Reading a minibinder interface on a bacterial kinase

The target is a non-specific serine/threonine protein kinase from Propionibacteriales, or possibly one domain of it.

Target sequence: MWARAEWGALVQLQPSPVRVPFPVSFDSNELLMEFIDDGEGNAAPRLAQVRPDPEALDTLWRQFREIVLALAATGHTHGDLSPYNLLVAPGVDGSPHGQLVVIDLPQLVDVVVNPDGFDYLRRDIVNVATWFAARRAQADAESLFAEAVAVLY

The starting minibinder has 69 residues: RRRRYRFVGDEGADGTDDGWRYRYISRADIAENADEFFAEFAKNQGADDADVKQYKEAFKEFKEEEAAR

Predicted complex (target, then binder):
């Protein structure tokens, strides 16, 4: 059940530093969660939809790297990560660069237990790193993959 | 009923493939109603559940982050 899996992943990630929509309730055939807005009441844009300047691009890449490593520290990867599953929301400090929020989590992967776990991890990294590299960010997917593998150990 | 919140992108949603409805609420409204939301969560989960303890801290941190904005 997708909604139950989404709820479980959101709850599981609450102790982590990875920002996800806050899971408010799950009952009566309803999943209630945080609306991630752009600071003006509209939906926060997806990473795929924004055009960051070079400074913002570097900041967002560092945040993505931290997300991958924080998920790996819990033994996980997203399982279907892409620039469409990362929102750019206003940060808590008002920074013009924004803050990445991970969404669409019902396929959260236990990297160690799943026999394809490292393939999912690599794919998640490459899918997003390709977006950054196309915009000329210094997005070294293989270096990030090696770091994440070291954290899983 | 003195709730100070409403759902975002509301009612027309069909929900998920399994017939569940997804509903959304703003950060500000979550923080404003956090005590009520936690009380309802705790009531549904039972007193000794590890998730209840984890959620109590999560709601507290959420309120603190919003108060700092």
């Amino acid at each position: 059940m997708w909604a139950r899996a989404e709820w479980g992943a959101l709850v599981q990630l609450q102790p982590s530093p990875v920002r996800v929509p806050f899971p408010v309730s799950f009952d009566s055939n309803e999943l209630l969660m945080e609306f991630i807005d752009d600071g003006e009441g509209n939906a926060a844009p997806r990473l795929a939809q924004v055009r960051p300047d070079p400074e913002a691009l570097d900041t967002l890449w560092r945040q993505f790297r931290e997300i991958v490593l924080a998920l790996a520290a819990t033994g996980h990867t997203h399982g279907d990560l892409s620039p469409y599953n990362l929102l750019v929301a206003p940060g808590v400090d008002g920074s013009p660069h924004g803050q990445l929020v991970v969404i669409d989590l019902p396929q959260l992967v236990d990297v160690v237990v799943n026999p394809d776990g490292f393939d999912y991890l690599r794919r998640d990294i490459v899918n997003v790193a390709t977006w950054f590299a196309a915009r000329r960010a210094q997005a070294d997917a293989e270096s990030l993959f090696a770091e994440a593998v070291a954290v899983l150990y | 009923r003195r709730r100070r919140y409403r759902f975002v992108g509301d009612e027309g949603a069909d929900g998920t493939d399994d017939g569940w409805r997804y509903r959304y609420i703003s950060r500000a409204d979550i923080a404003e109603n956090a005590d009520e939301f936690f009380a309802e969560f705790a009531k549904n989960q039972g007193a000794d559940d590890a998730d209840v303890k984890q959620y109590k801290e999560a709601f507290k941190e959420f309120k603190e982050e919003e108060a700092a904005r």

The site centres on an exposed target strand around E30 to E34, flanked by W2, A3, W7, V11 and F22. The binder lays a strand alongside it and covers the neighbouring surface with two helices. Every structure and outcome here is computed, and none has been tested in the laboratory. Each mutant is built on the running best and compared with it, and edits always name binder residues.

What do D18V and Y22W do together? Loop residue D18 only grazes the target's first residues, while strand residue Y22 lies against target A3, L31 and M33.

Prediction: no real change, so the starting design stays. The larger ring also reaches target W2, while V18 makes no lasting contact. There seems to be room for tryptophan but little reward.

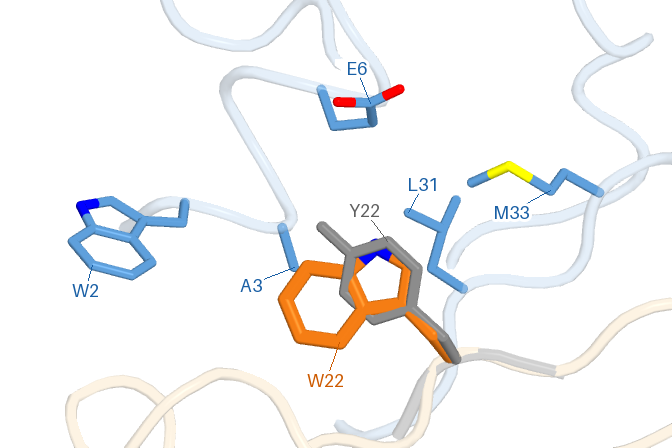
Y22W beside target W2, A3, E6, L31 and M33, with the old side chain gray, the new one orange and target residues blue. The close-ups each come from a single predicted structure, whose polar contacts are dashed; the discussion ignores those that don't recur across predictions.

What about Y5F, which removes a hydroxyl from a loop residue with no stable target contact?

Prediction: the mutant scores level and is set aside. F5 also stays clear of the target, which probably explains the indifference.

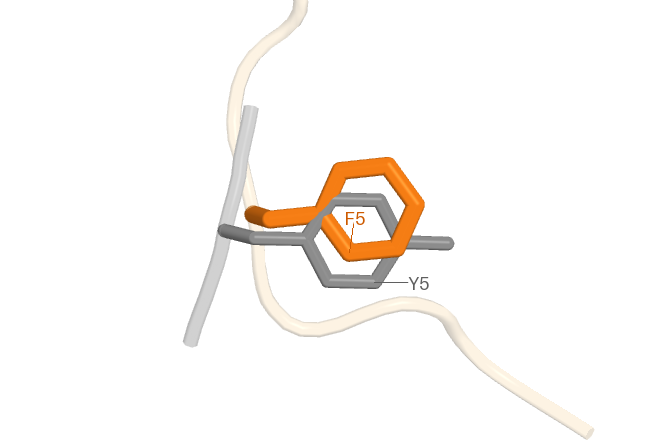
Y5F, with no target residue near enough to draw.

How does W20H fare? This loop tryptophan spreads over target A3, F26, D27, N29 and E30.

Prediction: binding is expected to stay about the same, and W20 remains. Histidine touches only target M1, so the broad tryptophan contact may contribute less than its size suggests.

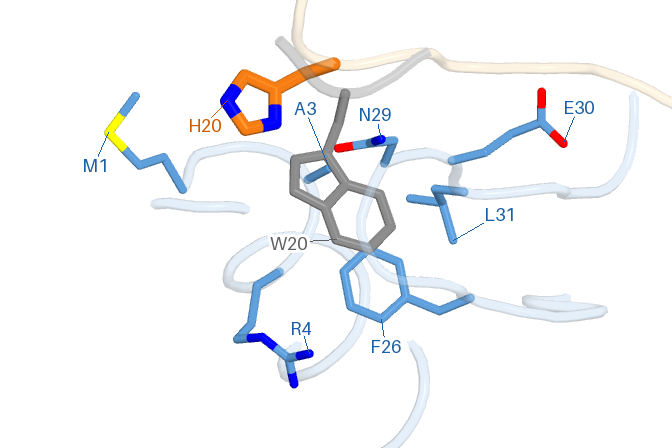
W20H near target M1, A3, F26, N29 and E30.

What follows from F41E with R69Q? F41, in the first helix, rests on target W7, and the terminal R69 brushes target V92.

Prediction: a tie, and neither is kept. E41 still meets W7, adds target S25 and hydrogen-bonds to the target backbone at F26, while Q69 bonds to that of V92. Polar contacts may offset the lost ring.

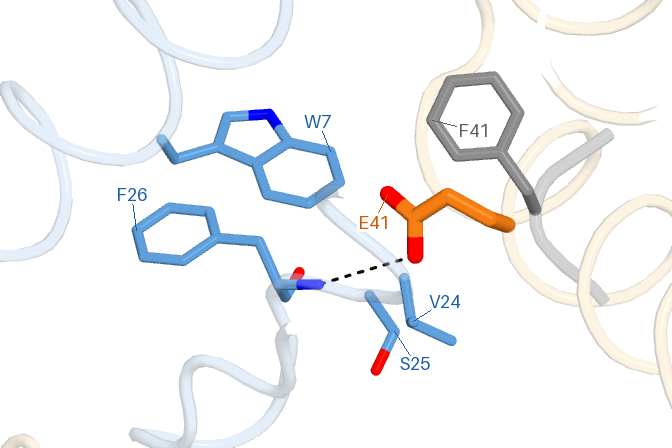
F41E with target W7, V24, S25 and F26.

And F41L, which offers target W7 an aliphatic neighbour in place of an aromatic one?

Prediction: no appreciable difference, so F41 stays. Leucine also touches W7, suggesting that this contact needs no ring.

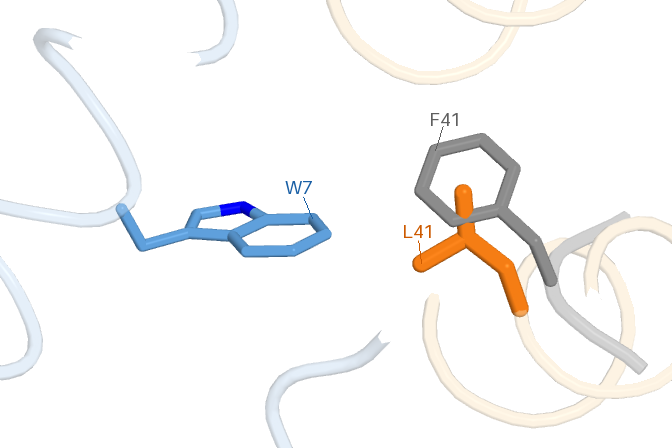
F41L next to target W7.

What happens with G46P, in the loop between the helices, where glycine has no settled contact with the target?

Prediction: a predicted gain, and this mutant becomes the running best. Proline makes no steady contact either, so the interface does not explain the result. Its ring restricts the backbone and might hold the helices in a useful arrangement.

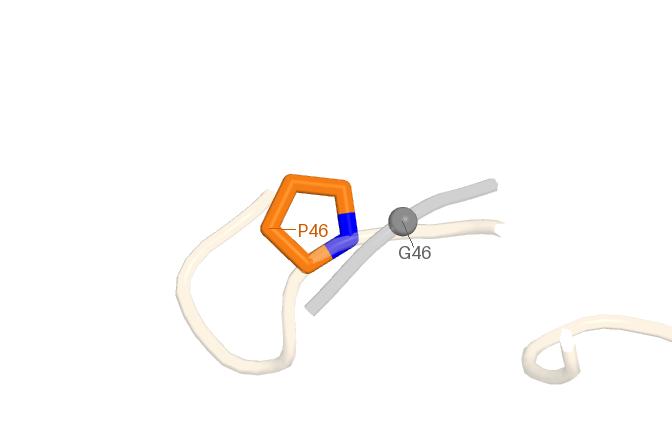
G46P, with the old binder laid onto the new pose and no target residue close enough to draw.

What of R23F with A58L? Strand residue R23 touches target L32 and forms a salt bridge with target E30, while A58, in the second helix, sits against target F22.

Prediction: the pair is predicted to weaken binding and is dropped. F23 keeps the strand's backbone hydrogen bonds but loses the salt bridge, and L58 adds target Q14. Binder F7 and V8 lose their contacts, so the added bulk may disturb the fit, though either edit could be responsible.

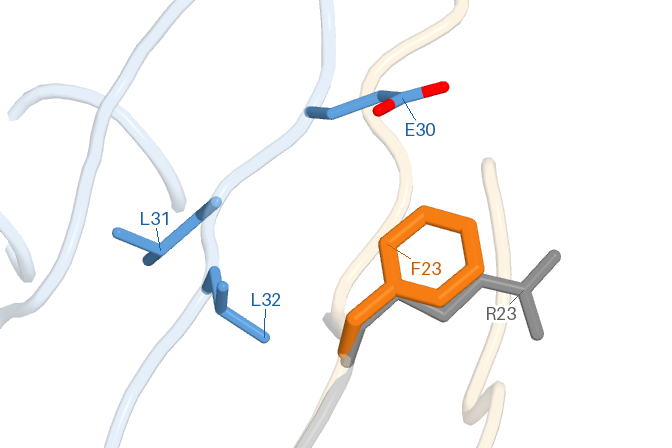
R23F alongside target E30, L31 and L32.

Where do R21K and E40L lead? R21 pairs its backbone with target N29 and L31, and E40 lies near the like-charged target D27.

Prediction: this mutant scores below the running best and is discarded. K21 preserves the pairing and touches target E30, while L40 has no lasting contact. Removing a likely repulsion ought to help, so these contacts leave the loss unexplained.

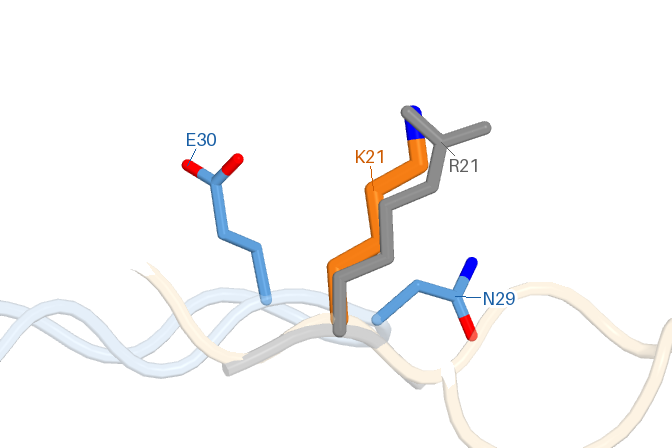
R21K near target N29 and E30.

How about R21T with I25E? Both positions make backbone hydrogen bonds to the target strand, and I25 also leans on target L32.

Prediction: a predicted loss, so neither carries forward. The backbone bonds survive, but the pose moves, and L32 loses contact with binder positions 5, 7 and 25. A charge beside this hydrophobic patch is a plausible cause, although the edits are not separated.

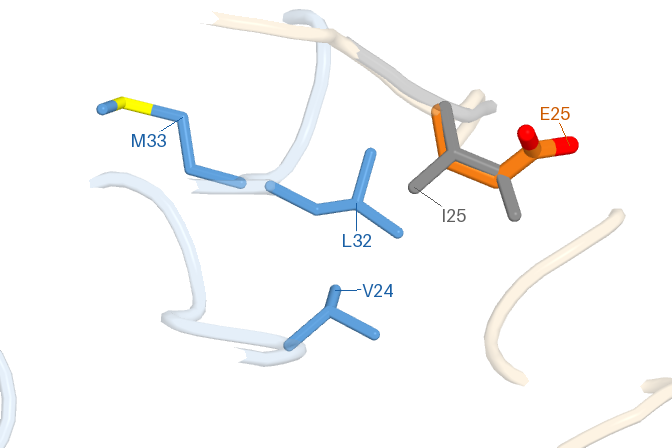
I25E with target V24, L32 and M33.

What comes of F7K and F37T? Both phenylalanines touch target L32, and F37, in the first helix, also meets target V24.

Prediction: binding is predicted to weaken sharply, and both are rejected. The binder shifts, K7 lies by target F35 and bonds to the backbone of target G41, and T37 retains only V24. Stripping so much hydrophobic cover from L32 probably costs more than a hydrogen bond returns.

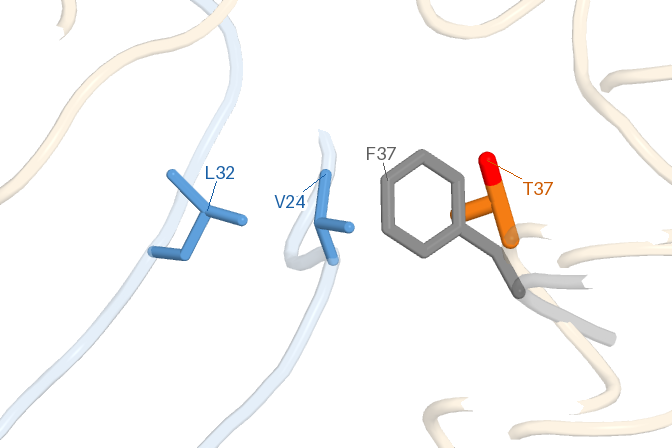
F37T beside target V24 and L32.

What results from R27E with A58D? R27 forms a salt bridge with target E34, despite sitting near target R19, and A58 faces target F22.

Prediction: a large predicted loss, and the running best stands. The binder can no longer be placed reliably, so new contacts cannot be read. Glutamate might repel E34, and aspartate would be costly to bury against F22; either could contribute.

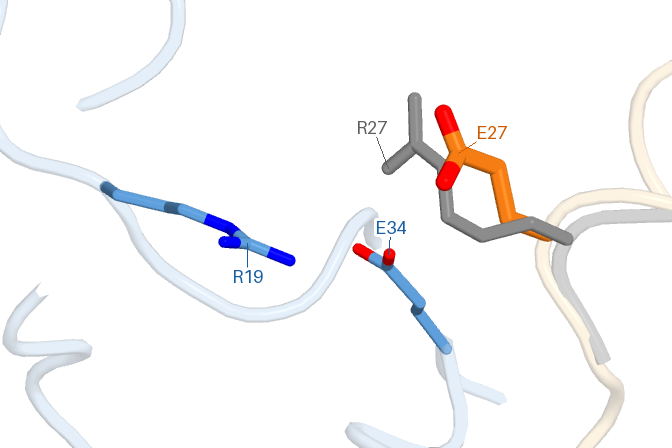
R27E with target R19 and E34.

What if Y5F returns with Y55L? Y5 now touches target L32. Y55, in the second helix, contacts target V11, F22 and P23 and hydrogen-bonds to the P23 backbone.

Prediction: the pair is predicted to strengthen binding, and both edits join the running best. L55 settles against target W7 and V11, while F5 has no stable contact. Leucine may suit this hydrophobic surface better, and Y5F alone was neutral, though in an earlier background.

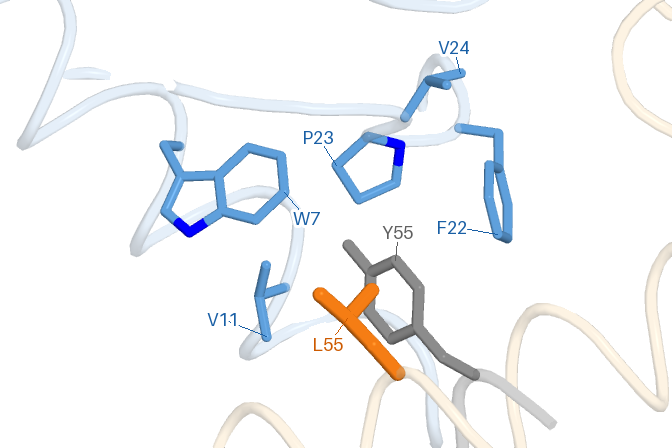
Y55L among target W7, V11, F22, P23 and V24.

What does F41Q do, placing an amide where phenylalanine meets target W7?

Prediction: the mutant scores on a par with the running best and is not adopted. Q41 touches target W7, S25 and F26 and bonds to the F26 backbone, much as glutamate does. This position appears to accept quite different chemistries.

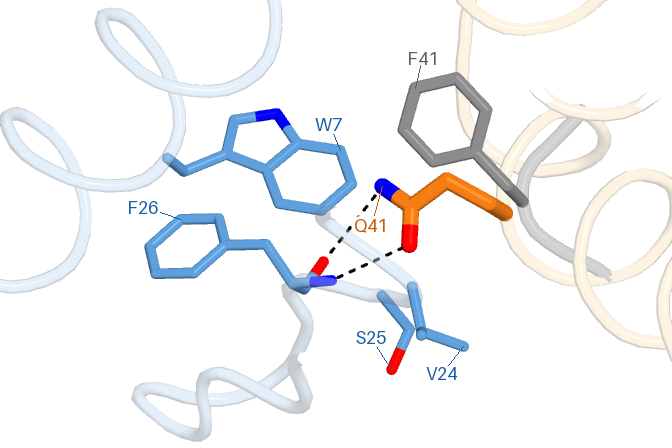
F41Q near target W7, V24, S25 and F26.

How do R21I and Q54I fare? R21 binds target N29 and L31 through its backbone, while Q54 touches target P15 and hydrogen-bonds to the backbone of target V11.

Prediction: together they are predicted to boost binding, giving a new running best. I21 keeps the pairing, and I54 nestles against target V11, Q14 and P15. Extra hydrophobic contact may help, as may isoleucine's preference for strands, but neither edit can claim the credit alone.

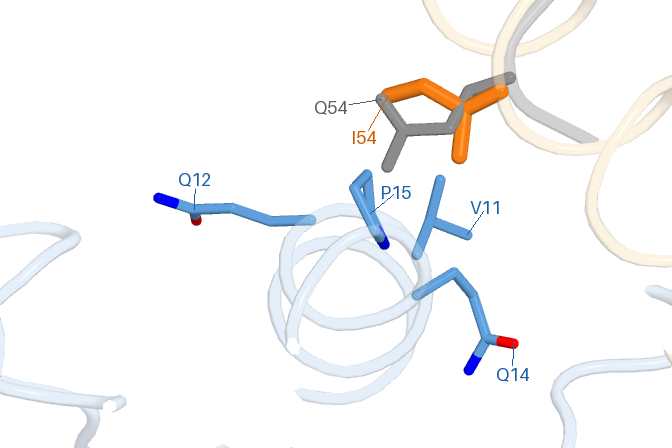
Q54I with target V11, Q12, Q14 and P15.

What about Y22W with L55G? Y22 lies against target A3, L31 and M33, and L55 against target W7 and V11.

Prediction: this mutant scores far below the running best and is abandoned. W22 adds target W2 and E6, but G55 loses its hold on the target. Since Y22W was tolerated in an earlier pair, suspicion falls on glycine, which removes a hydrophobic side chain and can loosen a helix.

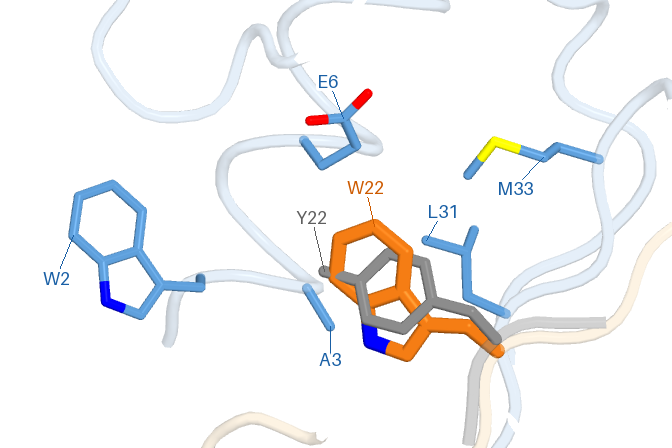
Y22W against target W2, A3, E6, L31 and M33.

What do R23S and F37L bring? R23 makes its salt bridge with target E30, and F37 covers target V24 and L32.

Prediction: essentially unchanged, and neither is retained. S23 hydrogen-bonds to E30, and L37 keeps only V24. Binder R6 takes over the salt bridge and touches L32, which may compensate for both edits.

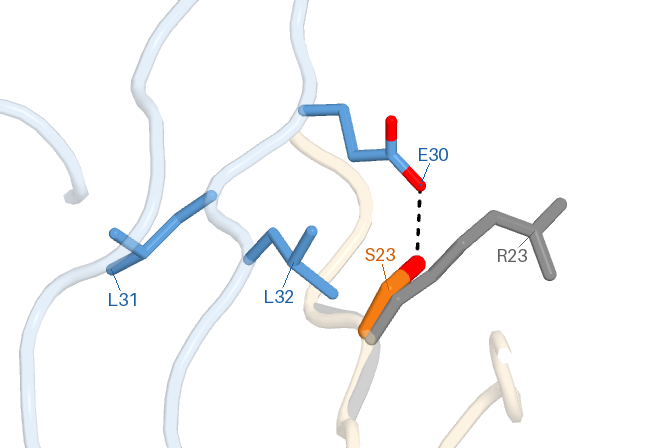
R23S beside target E30, L31 and L32.

The best design overall carries Y5F, R21I, G46P, Q54I and L55 from the Y55L edit. It scores far above the start, with a confidently predicted interface.

Final sequence: RRRRFRFVGDEGADGTDDGWIYRYISRADIAENADEFFAEFAKNQPADDADVKILKEAFKEFKEEEAAR

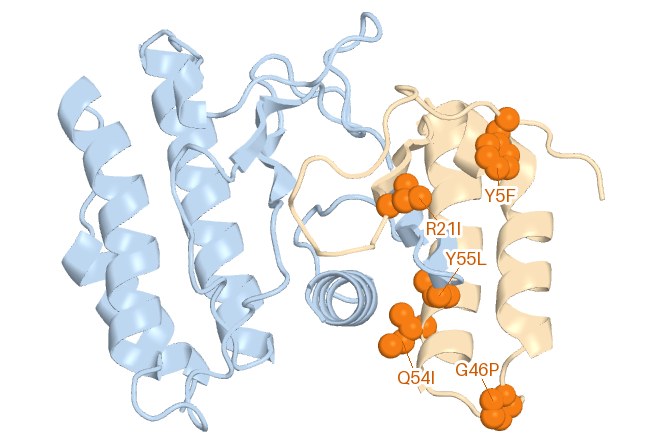
The whole final complex, with the target pale blue, the binder pale orange and side chains that differ from the start as orange spheres.

What does this target want? The predictions favor a binder strand whose positions 21, 23 and 25 pair through the backbone with target N29 to F35. They favor hydrophobic side chains at 7, 25 and 37 around target L32, and aliphatic ones at 54 and 55 against target W7, V11 and P15. The best design also keeps R27 opposite target E34, a small alanine at 58 against target F22, a polar partner for target E30, and proline in the loop at 46. Positions 20 and 41 look permissive. The predictions discourage charged or polar replacements around target L32 and F22, an acid facing target E34, and glycine at 55, though each of these warnings comes from paired edits.